Researcher: How does a nanobody grip a helical surface where an exposed phenylalanine sits among charged and polar side chains? That is the problem posed by this site on an XRE family transcriptional regulator from Bacillota.

The target, possibly one domain of the protein, is: MPLKFTVRLKQILFERGMTQKELVELTGLRPAAISEFANNRRSVINTEHLVRVAEALNIKDISELIRFEEVKQ

The starting nanobody is: QVQLQESGGGLVQAGGSLRLSCAASERISSLEIMGWFRQAPGREREFLAQINWIEGDTYYAESVKDRTTISRDNAKNTVYLEMNNLNADDTGIYFCAALLEDEEDEEPRQKYWGQGTQVTVSS

Backbone model:
Amino acid sequence: MPLKFTVRLKQILFERGMTQKELVELTGLRPAAISEFANNRRSVINTEHLVRVAEALNIKDISELIRFEEVKQ
Amino acid sequence: QVQLQESGGGLVQAGGSLRLSCAASERISSLEIMGWFRQAPGREREFLAQINWIEGDTYYAESVKDRTTISRDNAKNTVYLEMNNLNADDTGIYFCAALLEDEEDEEPRQKYWGQGTQVTVSS
């Protein structure tokens, strides 16, 4: 079955009522880095960015942030 | 400017079900996520469920996932929440929320809230 790589950042921010601007402030990352990650626009993942986002969101399980999902019909 | 209108609240008997709807006031090509929250008196707002507008993927708060369903009707710009087996702890104001993408990724994502609809569960 084919898989897709899914970034759940938008879903987490929605759940918590947090804006990307607030995440930018908490992580110290550039707005573009947050936006590109949220939209899964890169073929390469920056692990430092992952850690900063996870720390800012108090996430300990990486699967809350990124996942493989089956492609729907 | 997007306006969200919830409906379907009211008095419900314990063990019963609720079915809420929330319509967006205008067609929005940038609508990305819609979802539901609730707030009981004296407590903080609690996330219940969300749905990705285009793909239809759903996510639920762990505390309610086994009795809750979120769905949408894209043609009507409407999201629905069904919750079964209600109890007194489900009493509160239920809010619809929507996340829109800005035209450019340079702007913060915008989140909009409805005014809320009261759901009261009686014994």

Modeller: None of these binders has been made or assayed, so every structure and binding effect is a prediction. Numbering runs sequentially along each chain, without an antibody scheme. At the start, binder I33, F37, F47, Q50, A97, L99 and K111 surround target F14, while binder E32, E55, D57 and D105 form salt bridges with target K10, K4, K72 and R41, respectively.

Researcher: What does E to T at position 104, in CDR3, do?

Modeller: The glutamate has no lasting contact with the target, and predicted binding is essentially unchanged. Threonine finds no partner either, so the starting design stays.

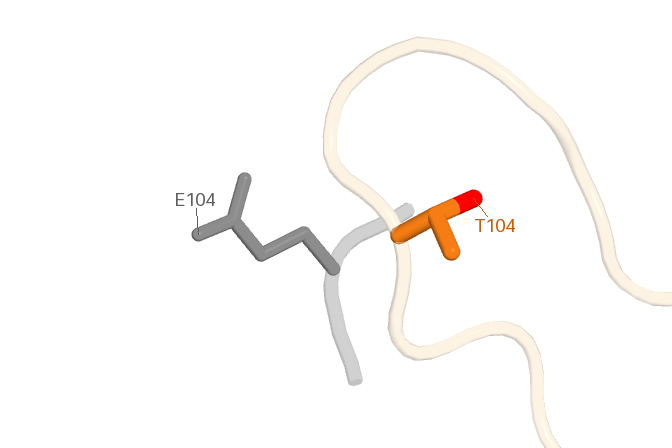
E to T at position 104, with the old binder overlaid on the new pose: old side chain gray, new one orange, and no target residue (otherwise blue) near enough to draw. The close-ups each come from a single predicted structure, whose polar contacts are dashed; only those that persist from model to model count as bonds in the text.

Researcher: And R to Q at position 109 with K to I at position 111?

Modeller: In CDR3, R109 lies against target Q20, while K111 touches target F14 and hydrogen-bonds to its backbone. The modelled interaction gets stronger, making this the best design so far. Q109 hydrogen-bonds to target Q20 and touches K10, and I111 covers target F14 and G17, though binder F47 leaves F14. Either the new polar pairing or the nonpolar cover could be responsible.

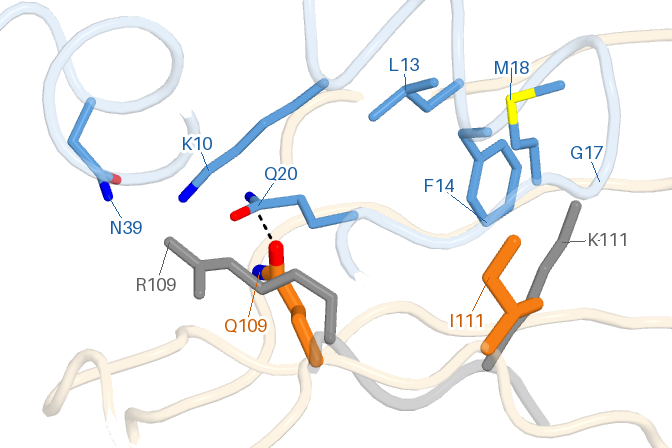
R to Q at position 109 and K to I at position 111, with target K10, F14, G17 and Q20.

Researcher: What about I to V at position 33 with D to E at position 105?

Modeller: I33, in CDR1, rests on target K10, Q11 and F14. D105, in CDR3, hydrogen-bonds to target S35 and pairs with R41. This mutant ranks far lower and is dropped. It has no reliable docked arrangement, so contacts cannot show which mutation is responsible.

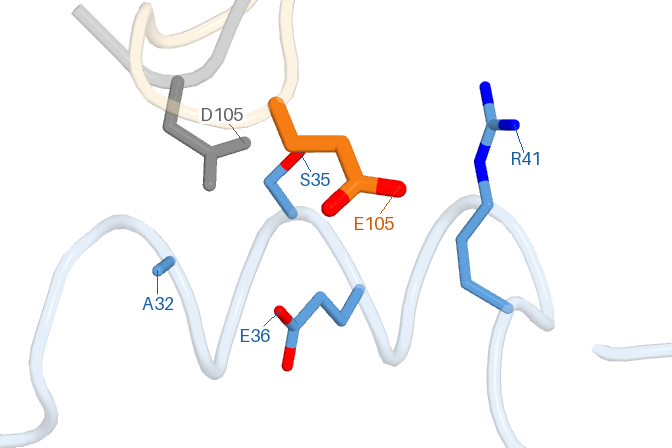
D to E at position 105, with target A32, S35, E36 and R41.

Researcher: Take E to H at position 55 with D to I at position 105.

Modeller: E55, in CDR2, pairs with target K4, and D105 holds target S35 and R41. The predicted effect is neutral, and neither mutation is kept. Neither new residue makes a steady contact, which suggests those salt bridges contribute little, as is common for charges exposed to water.

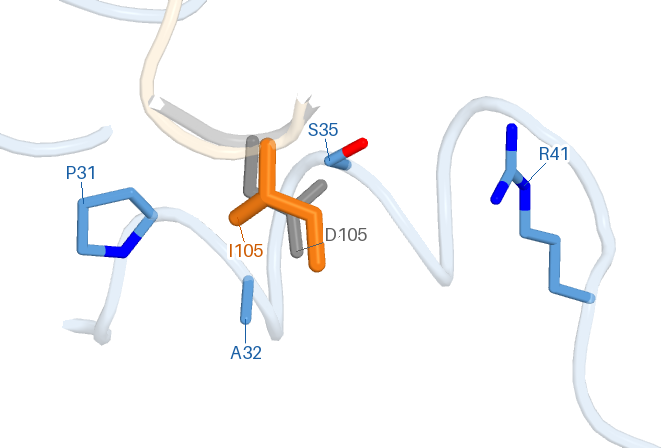
D to I at position 105, with target P31, A32, S35 and R41.

Researcher: How does E to G at position 106 fare?

Modeller: This CDR3 glutamate has no regular partner, and the mutant ranks about level, so E106 stays. The glycine backbone hydrogen-bonds to target S35, but extra loop flexibility may offset that.

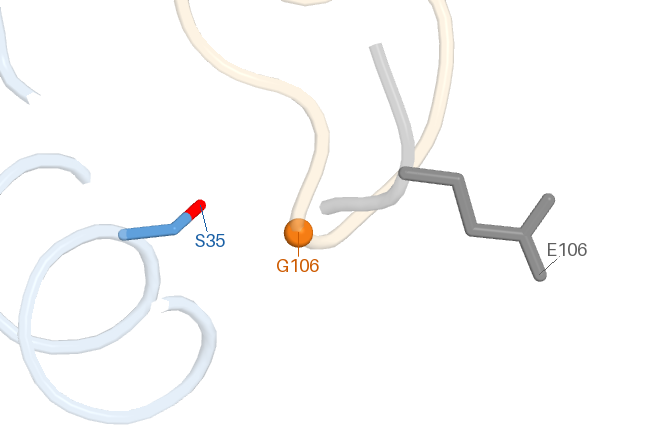
E to G at position 106 near target S35, with the old binder overlaid on the new pose.

Researcher: What comes of Y to Q at position 59 with L to V at position 99?

Modeller: Y59, in CDR2, grazes target R8, and L99, in CDR3, contacts target K10 and F14. Predicted binding is improved, and both mutations carry forward. Q59 hydrogen-bonds to target R8, and V99 keeps F14. Binder F47 returns to target F14, while binder I111 shifts from F14 to M18. The smaller valine may let the pocket settle, though its effect is not separated from the glutamine's.

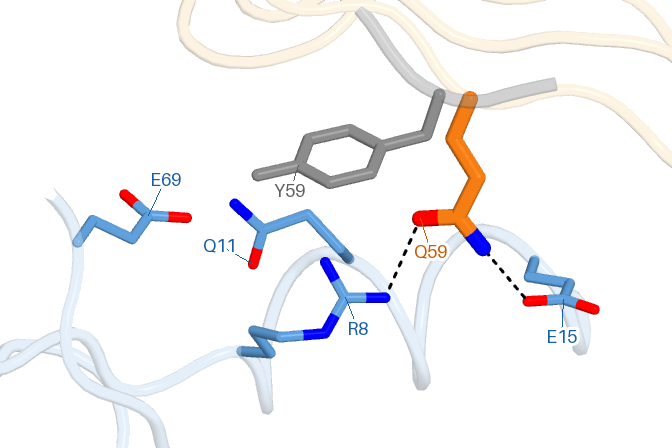
Y to Q at position 59, with target R8, Q11, E15 and E69.

Researcher: And I to F at position 33?

Modeller: The isoleucine sits against target K10 and F14. The modelled interaction gets weaker, so I33 stays. Phenylalanine touches target K10 and Q11 but loses F14, probably because its ring does not fit the same space.

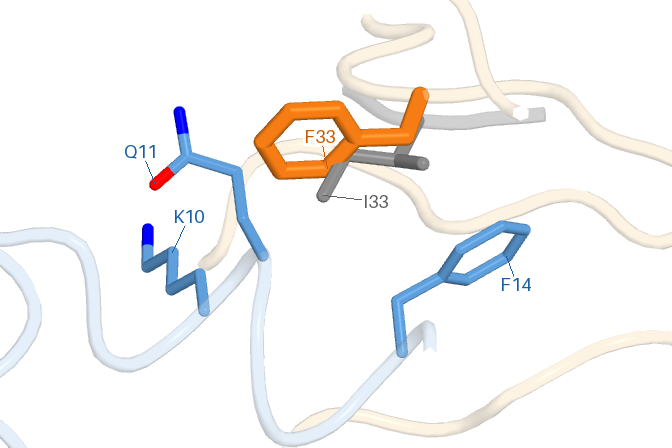
I to F at position 33, with target K10, Q11 and F14.

Researcher: What happens with P to L at position 108?

Modeller: This CDR3 proline touches only target K21. The mutant ranks higher and becomes the best design so far. Leucine spans target Q20, K21 and P31, while binder Q109 gains contact with target K10 and a backbone hydrogen bond to Q20. The longer nonpolar side chain seems to fill a shallow patch and help seat its neighbour.

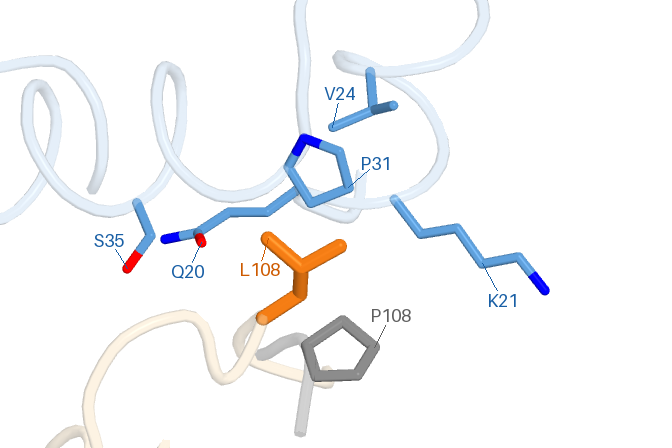
P to L at position 108, with target Q20, K21, V24 and P31.

Researcher: Consider E to Y at position 55 with Q to N at position 109.

Modeller: E55 only brushes target K4, whereas Q109 lies against target K10 and Q20, hydrogen-bonding to Q20 through side chain and backbone. The predicted effect is negative, and the pair is discarded. Y55 has no steady partner and N109 scarcely reaches target T19 and Q20, although binder Q59 gains a hydrogen bond to target E15. The shorter amide is the likelier cause, but it is not isolated.

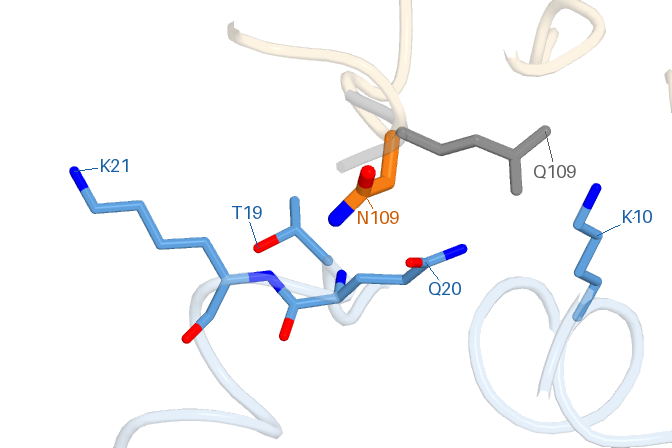
Q to N at position 109, with target K10, T19, Q20 and K21.

Researcher: What about G to T at position 35 with L to K at position 108?

Modeller: G35, in CDR1, just reaches target F14, and L108 covers target Q20, K21 and P31. Predicted binding is sharply reduced, and neither mutation is kept. No dependable pose emerges. Threonine might crowd target F14, or lysine might be repelled by target K21.

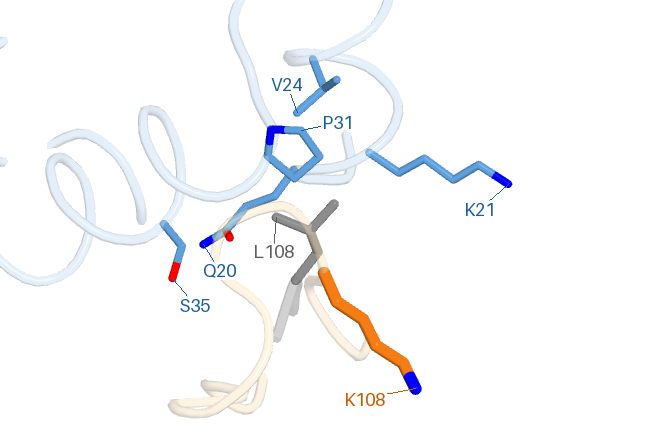
L to K at position 108, overlaid on the earlier design's pose, with target Q20, K21, V24 and P31.

Researcher: And G to V at position 35 with D to Y at position 105?

Modeller: G35 borders target F14, and D105 pairs with target R41. This mutant ranks far below the best design so far and is set aside. Its placement is too uncertain to read contacts, but a second large drop involving binder position 35 hints that space there is tight.

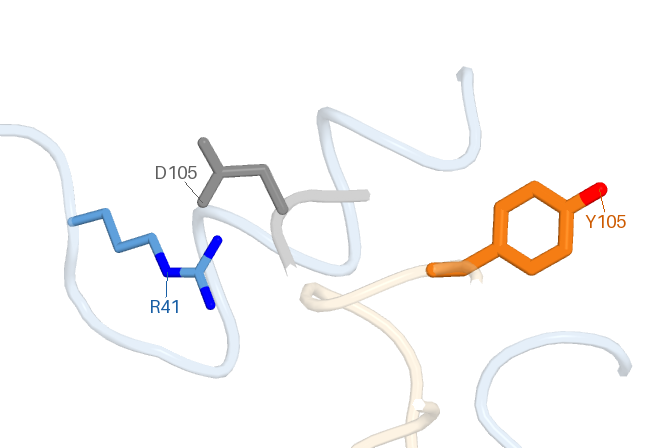
D to Y at position 105, overlaid on the earlier design's pose, with target R41.

Researcher: What does D to W at position 102 do with E to Y at position 104?

Modeller: D102, in CDR3, forms a salt bridge with target K10 and a hydrogen bond with N39, while E104 grazes target R41. Predicted binding is about the same, so both acids stay. Neither ring settles on the target, and binder D105 loses its salt bridge. A new backbone hydrogen bond from binder E107 to target S35 may partly compensate.

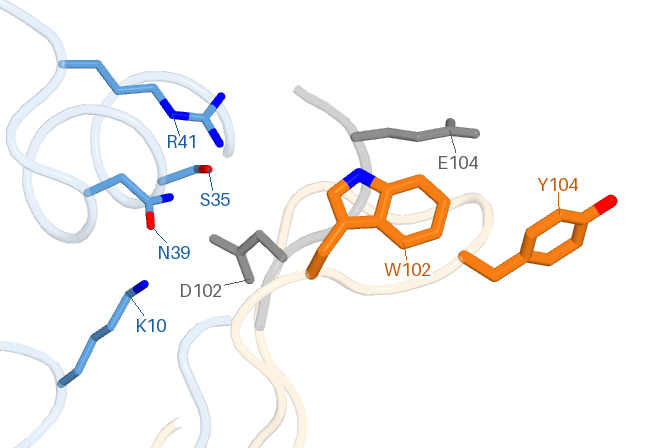
D to W at position 102 and E to Y at position 104, with target K10, S35, N39 and R41.

Researcher: How about I to Y at position 111?

Modeller: Isoleucine lies along the target loop of G17, M18 and T19. The mutation is predicted to weaken binding, so I111 remains. Yet tyrosine keeps those contacts, adds target F14, and hydrogen-bonds to the target backbone at L13, F14 and M18. The contacts do not readily explain the result, although binder Q109 does lose its backbone hydrogen bond to target Q20.

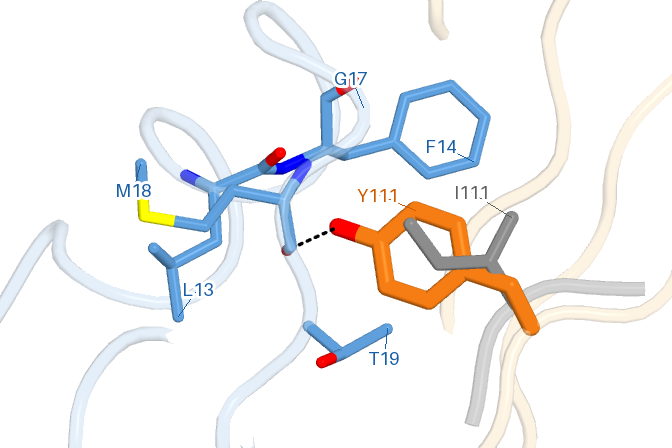
I to Y at position 111, with target L13, F14, G17, M18 and T19.

Researcher: And Q to F at position 50, in CDR2?

Modeller: The glutamine touches target Q11 and F14 and hydrogen-bonds to the Q11 backbone. The ranking hardly moves, and Q50 stays. Phenylalanine contacts target Q11, F14 and E15. Binder N52 gains a hydrogen bond to target Q11 while binder Q59 loses its own to R8, so gains and losses plausibly cancel.

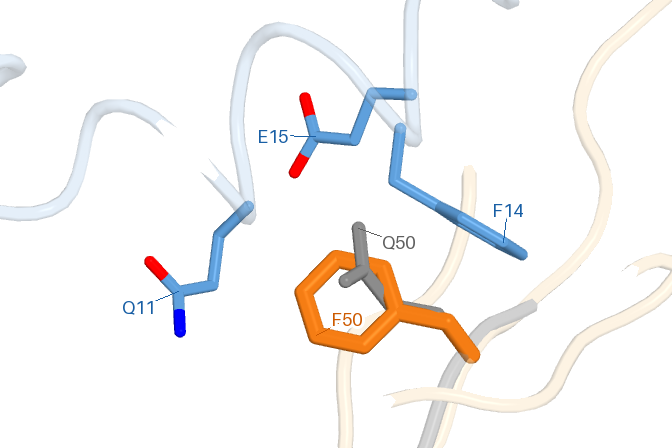
Q to F at position 50, with target Q11, F14 and E15.

Researcher: What does D to E at position 105 do alone?

Modeller: The aspartate pairs with target R41. Predicted binding is effectively unchanged, and the mutation is not adopted. Glutamate merely brushes R41, again suggesting a dispensable salt bridge. That casts suspicion on valine at binder position 33 in the earlier pair, although the surrounding design has since changed.

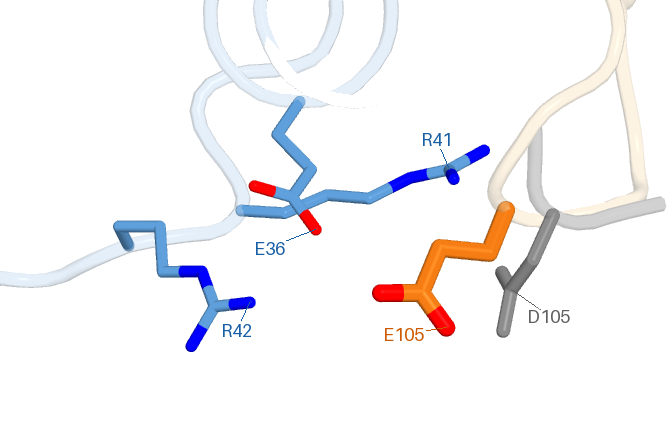
D to E at position 105, with target E36, R41 and R42.

Researcher: Take G to Y at position 35 with E to I at position 106.

Modeller: G35 lightly touches target F14, as E106 does target A32 and S35. The modelled interaction gets much weaker, and the mutant is dropped, with no trustworthy pose. Every mutant with a side chain at binder position 35 behaves this way, so crowding of target F14 is a reasonable inference, though each carries a second mutation.

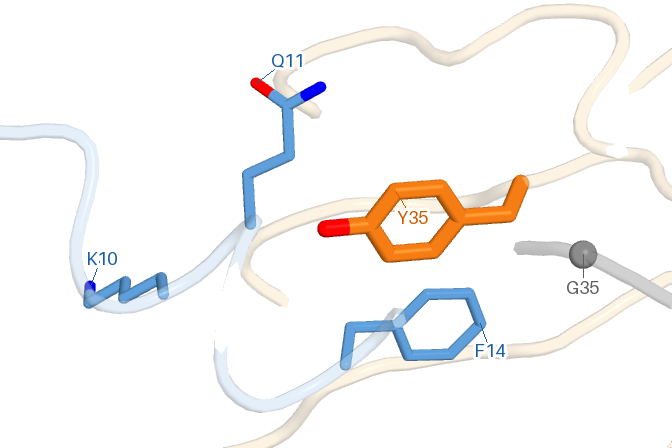
G to Y at position 35, with target K10, Q11 and F14.

Researcher: What about D to E at position 102 with L to V at position 108?

Modeller: D102 engages target K10 and N39, and L108 spans target Q20, K21 and P31. The mutant ranks lower and is not kept. E102 hydrogen-bonds to target Q20, S35 and N39 but gives up the salt bridge. V108 reaches only target K21, and binder Q109 loses its backbone hydrogen bond. This resembles the earlier proline arrangement, so valine may be too short, though E102 could contribute.

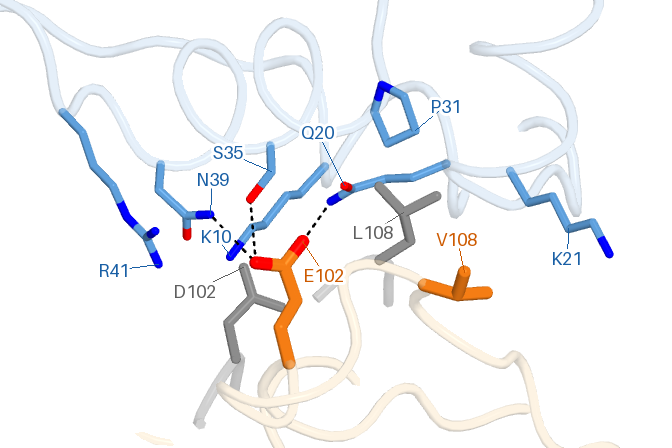
D to E at position 102 and L to V at position 108, with target K10, Q20, K21, P31, S35 and N39.

Researcher: And Q to Y at position 59 with D to P at position 105?

Modeller: Q59 hydrogen-bonds to target R8, and D105 pairs with target R41. The predicted effect is positive, giving a new best design so far. The restored tyrosine rests on target Q11, and the backbones of binder P105 and E107 hydrogen-bond to target S35. Binder I33 loses contact with target Q11, and Q50 its hydrogen bond there. Proline may hold the loop in a suitable shape, but neither mutation is isolated.

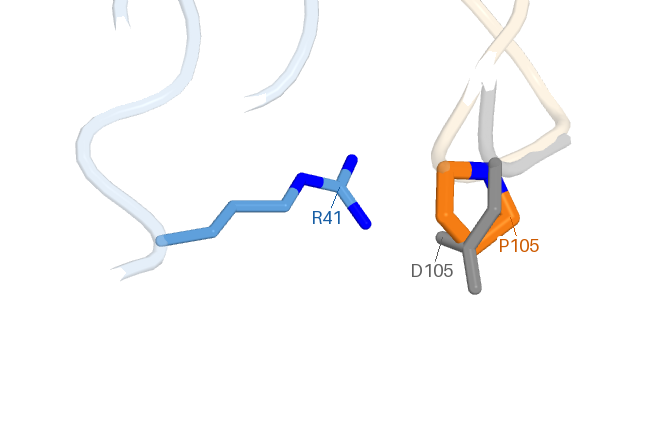
D to P at position 105, with target R41.

Researcher: How does I to L at position 28 fare?

Modeller: This CDR1 isoleucine has no persistent target contact. The mutant ranks about the same, so I28 stays. Leucine also remains off the interface, which probably explains the result, although binder Q50 stops resting on target Q11.

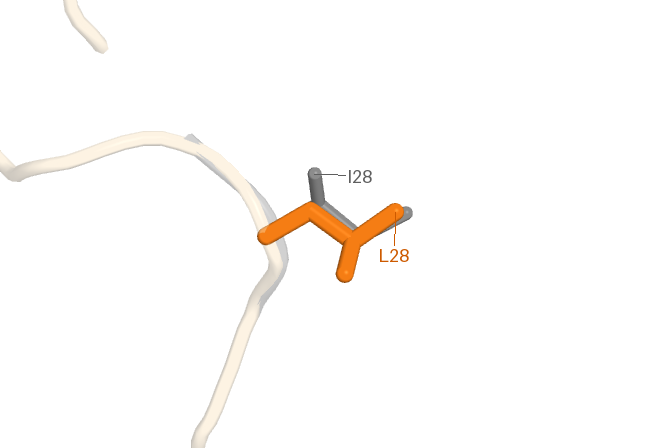
I to L at position 28, with no target residue near enough to draw.

Researcher: Which design is best overall?

Modeller: It carries V99, P105, L108, Q109 and I111, all in CDR3. It ranks far higher than the start, and its interface is predicted with confidence.

Its sequence is: QVQLQESGGGLVQAGGSLRLSCAASERISSLEIMGWFRQAPGREREFLAQINWIEGDTYYAESVKDRTTISRDNAKNTVYLEMNNLNADDTGIYFCAAVLEDEEPEELQQIYWGQGTQVTVSS

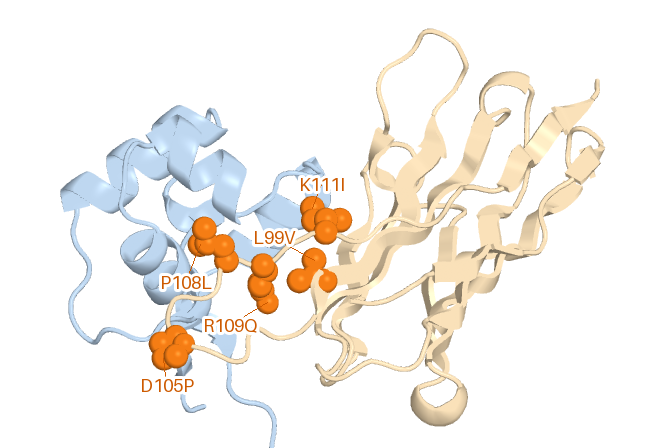
The whole final complex, with the target pale blue, the binder pale orange, and side chains that differ from the start as orange spheres.

Researcher: What does this target want from a binder?

Modeller: The predictions favor a close, largely nonpolar pocket around target F14, built from binder I33, F37, F47, Q50, A97 and V99, with glycine at 35 apparently leaving room. Beside it, they favor leucine at 108 to reach target Q20, K21, V24 and P31, glutamine at 109 to hydrogen-bond with target Q20, and isoleucine at 111 along target G17 to T19.

Charge seems less decisive. Binder E32 and D102 pair with target K10, but mutants lacking the salt bridges from 55, 102 or 105 can rank level, and the best design meets target S35 through the backbones of P105 and E107.

The predictions argue against aromatic rings at binder positions 33 and 111. Less certainly, because the evidence comes from paired mutations, they also disfavor a side chain at 35, lysine at 108, and shorter residues at 33, 108 or 109.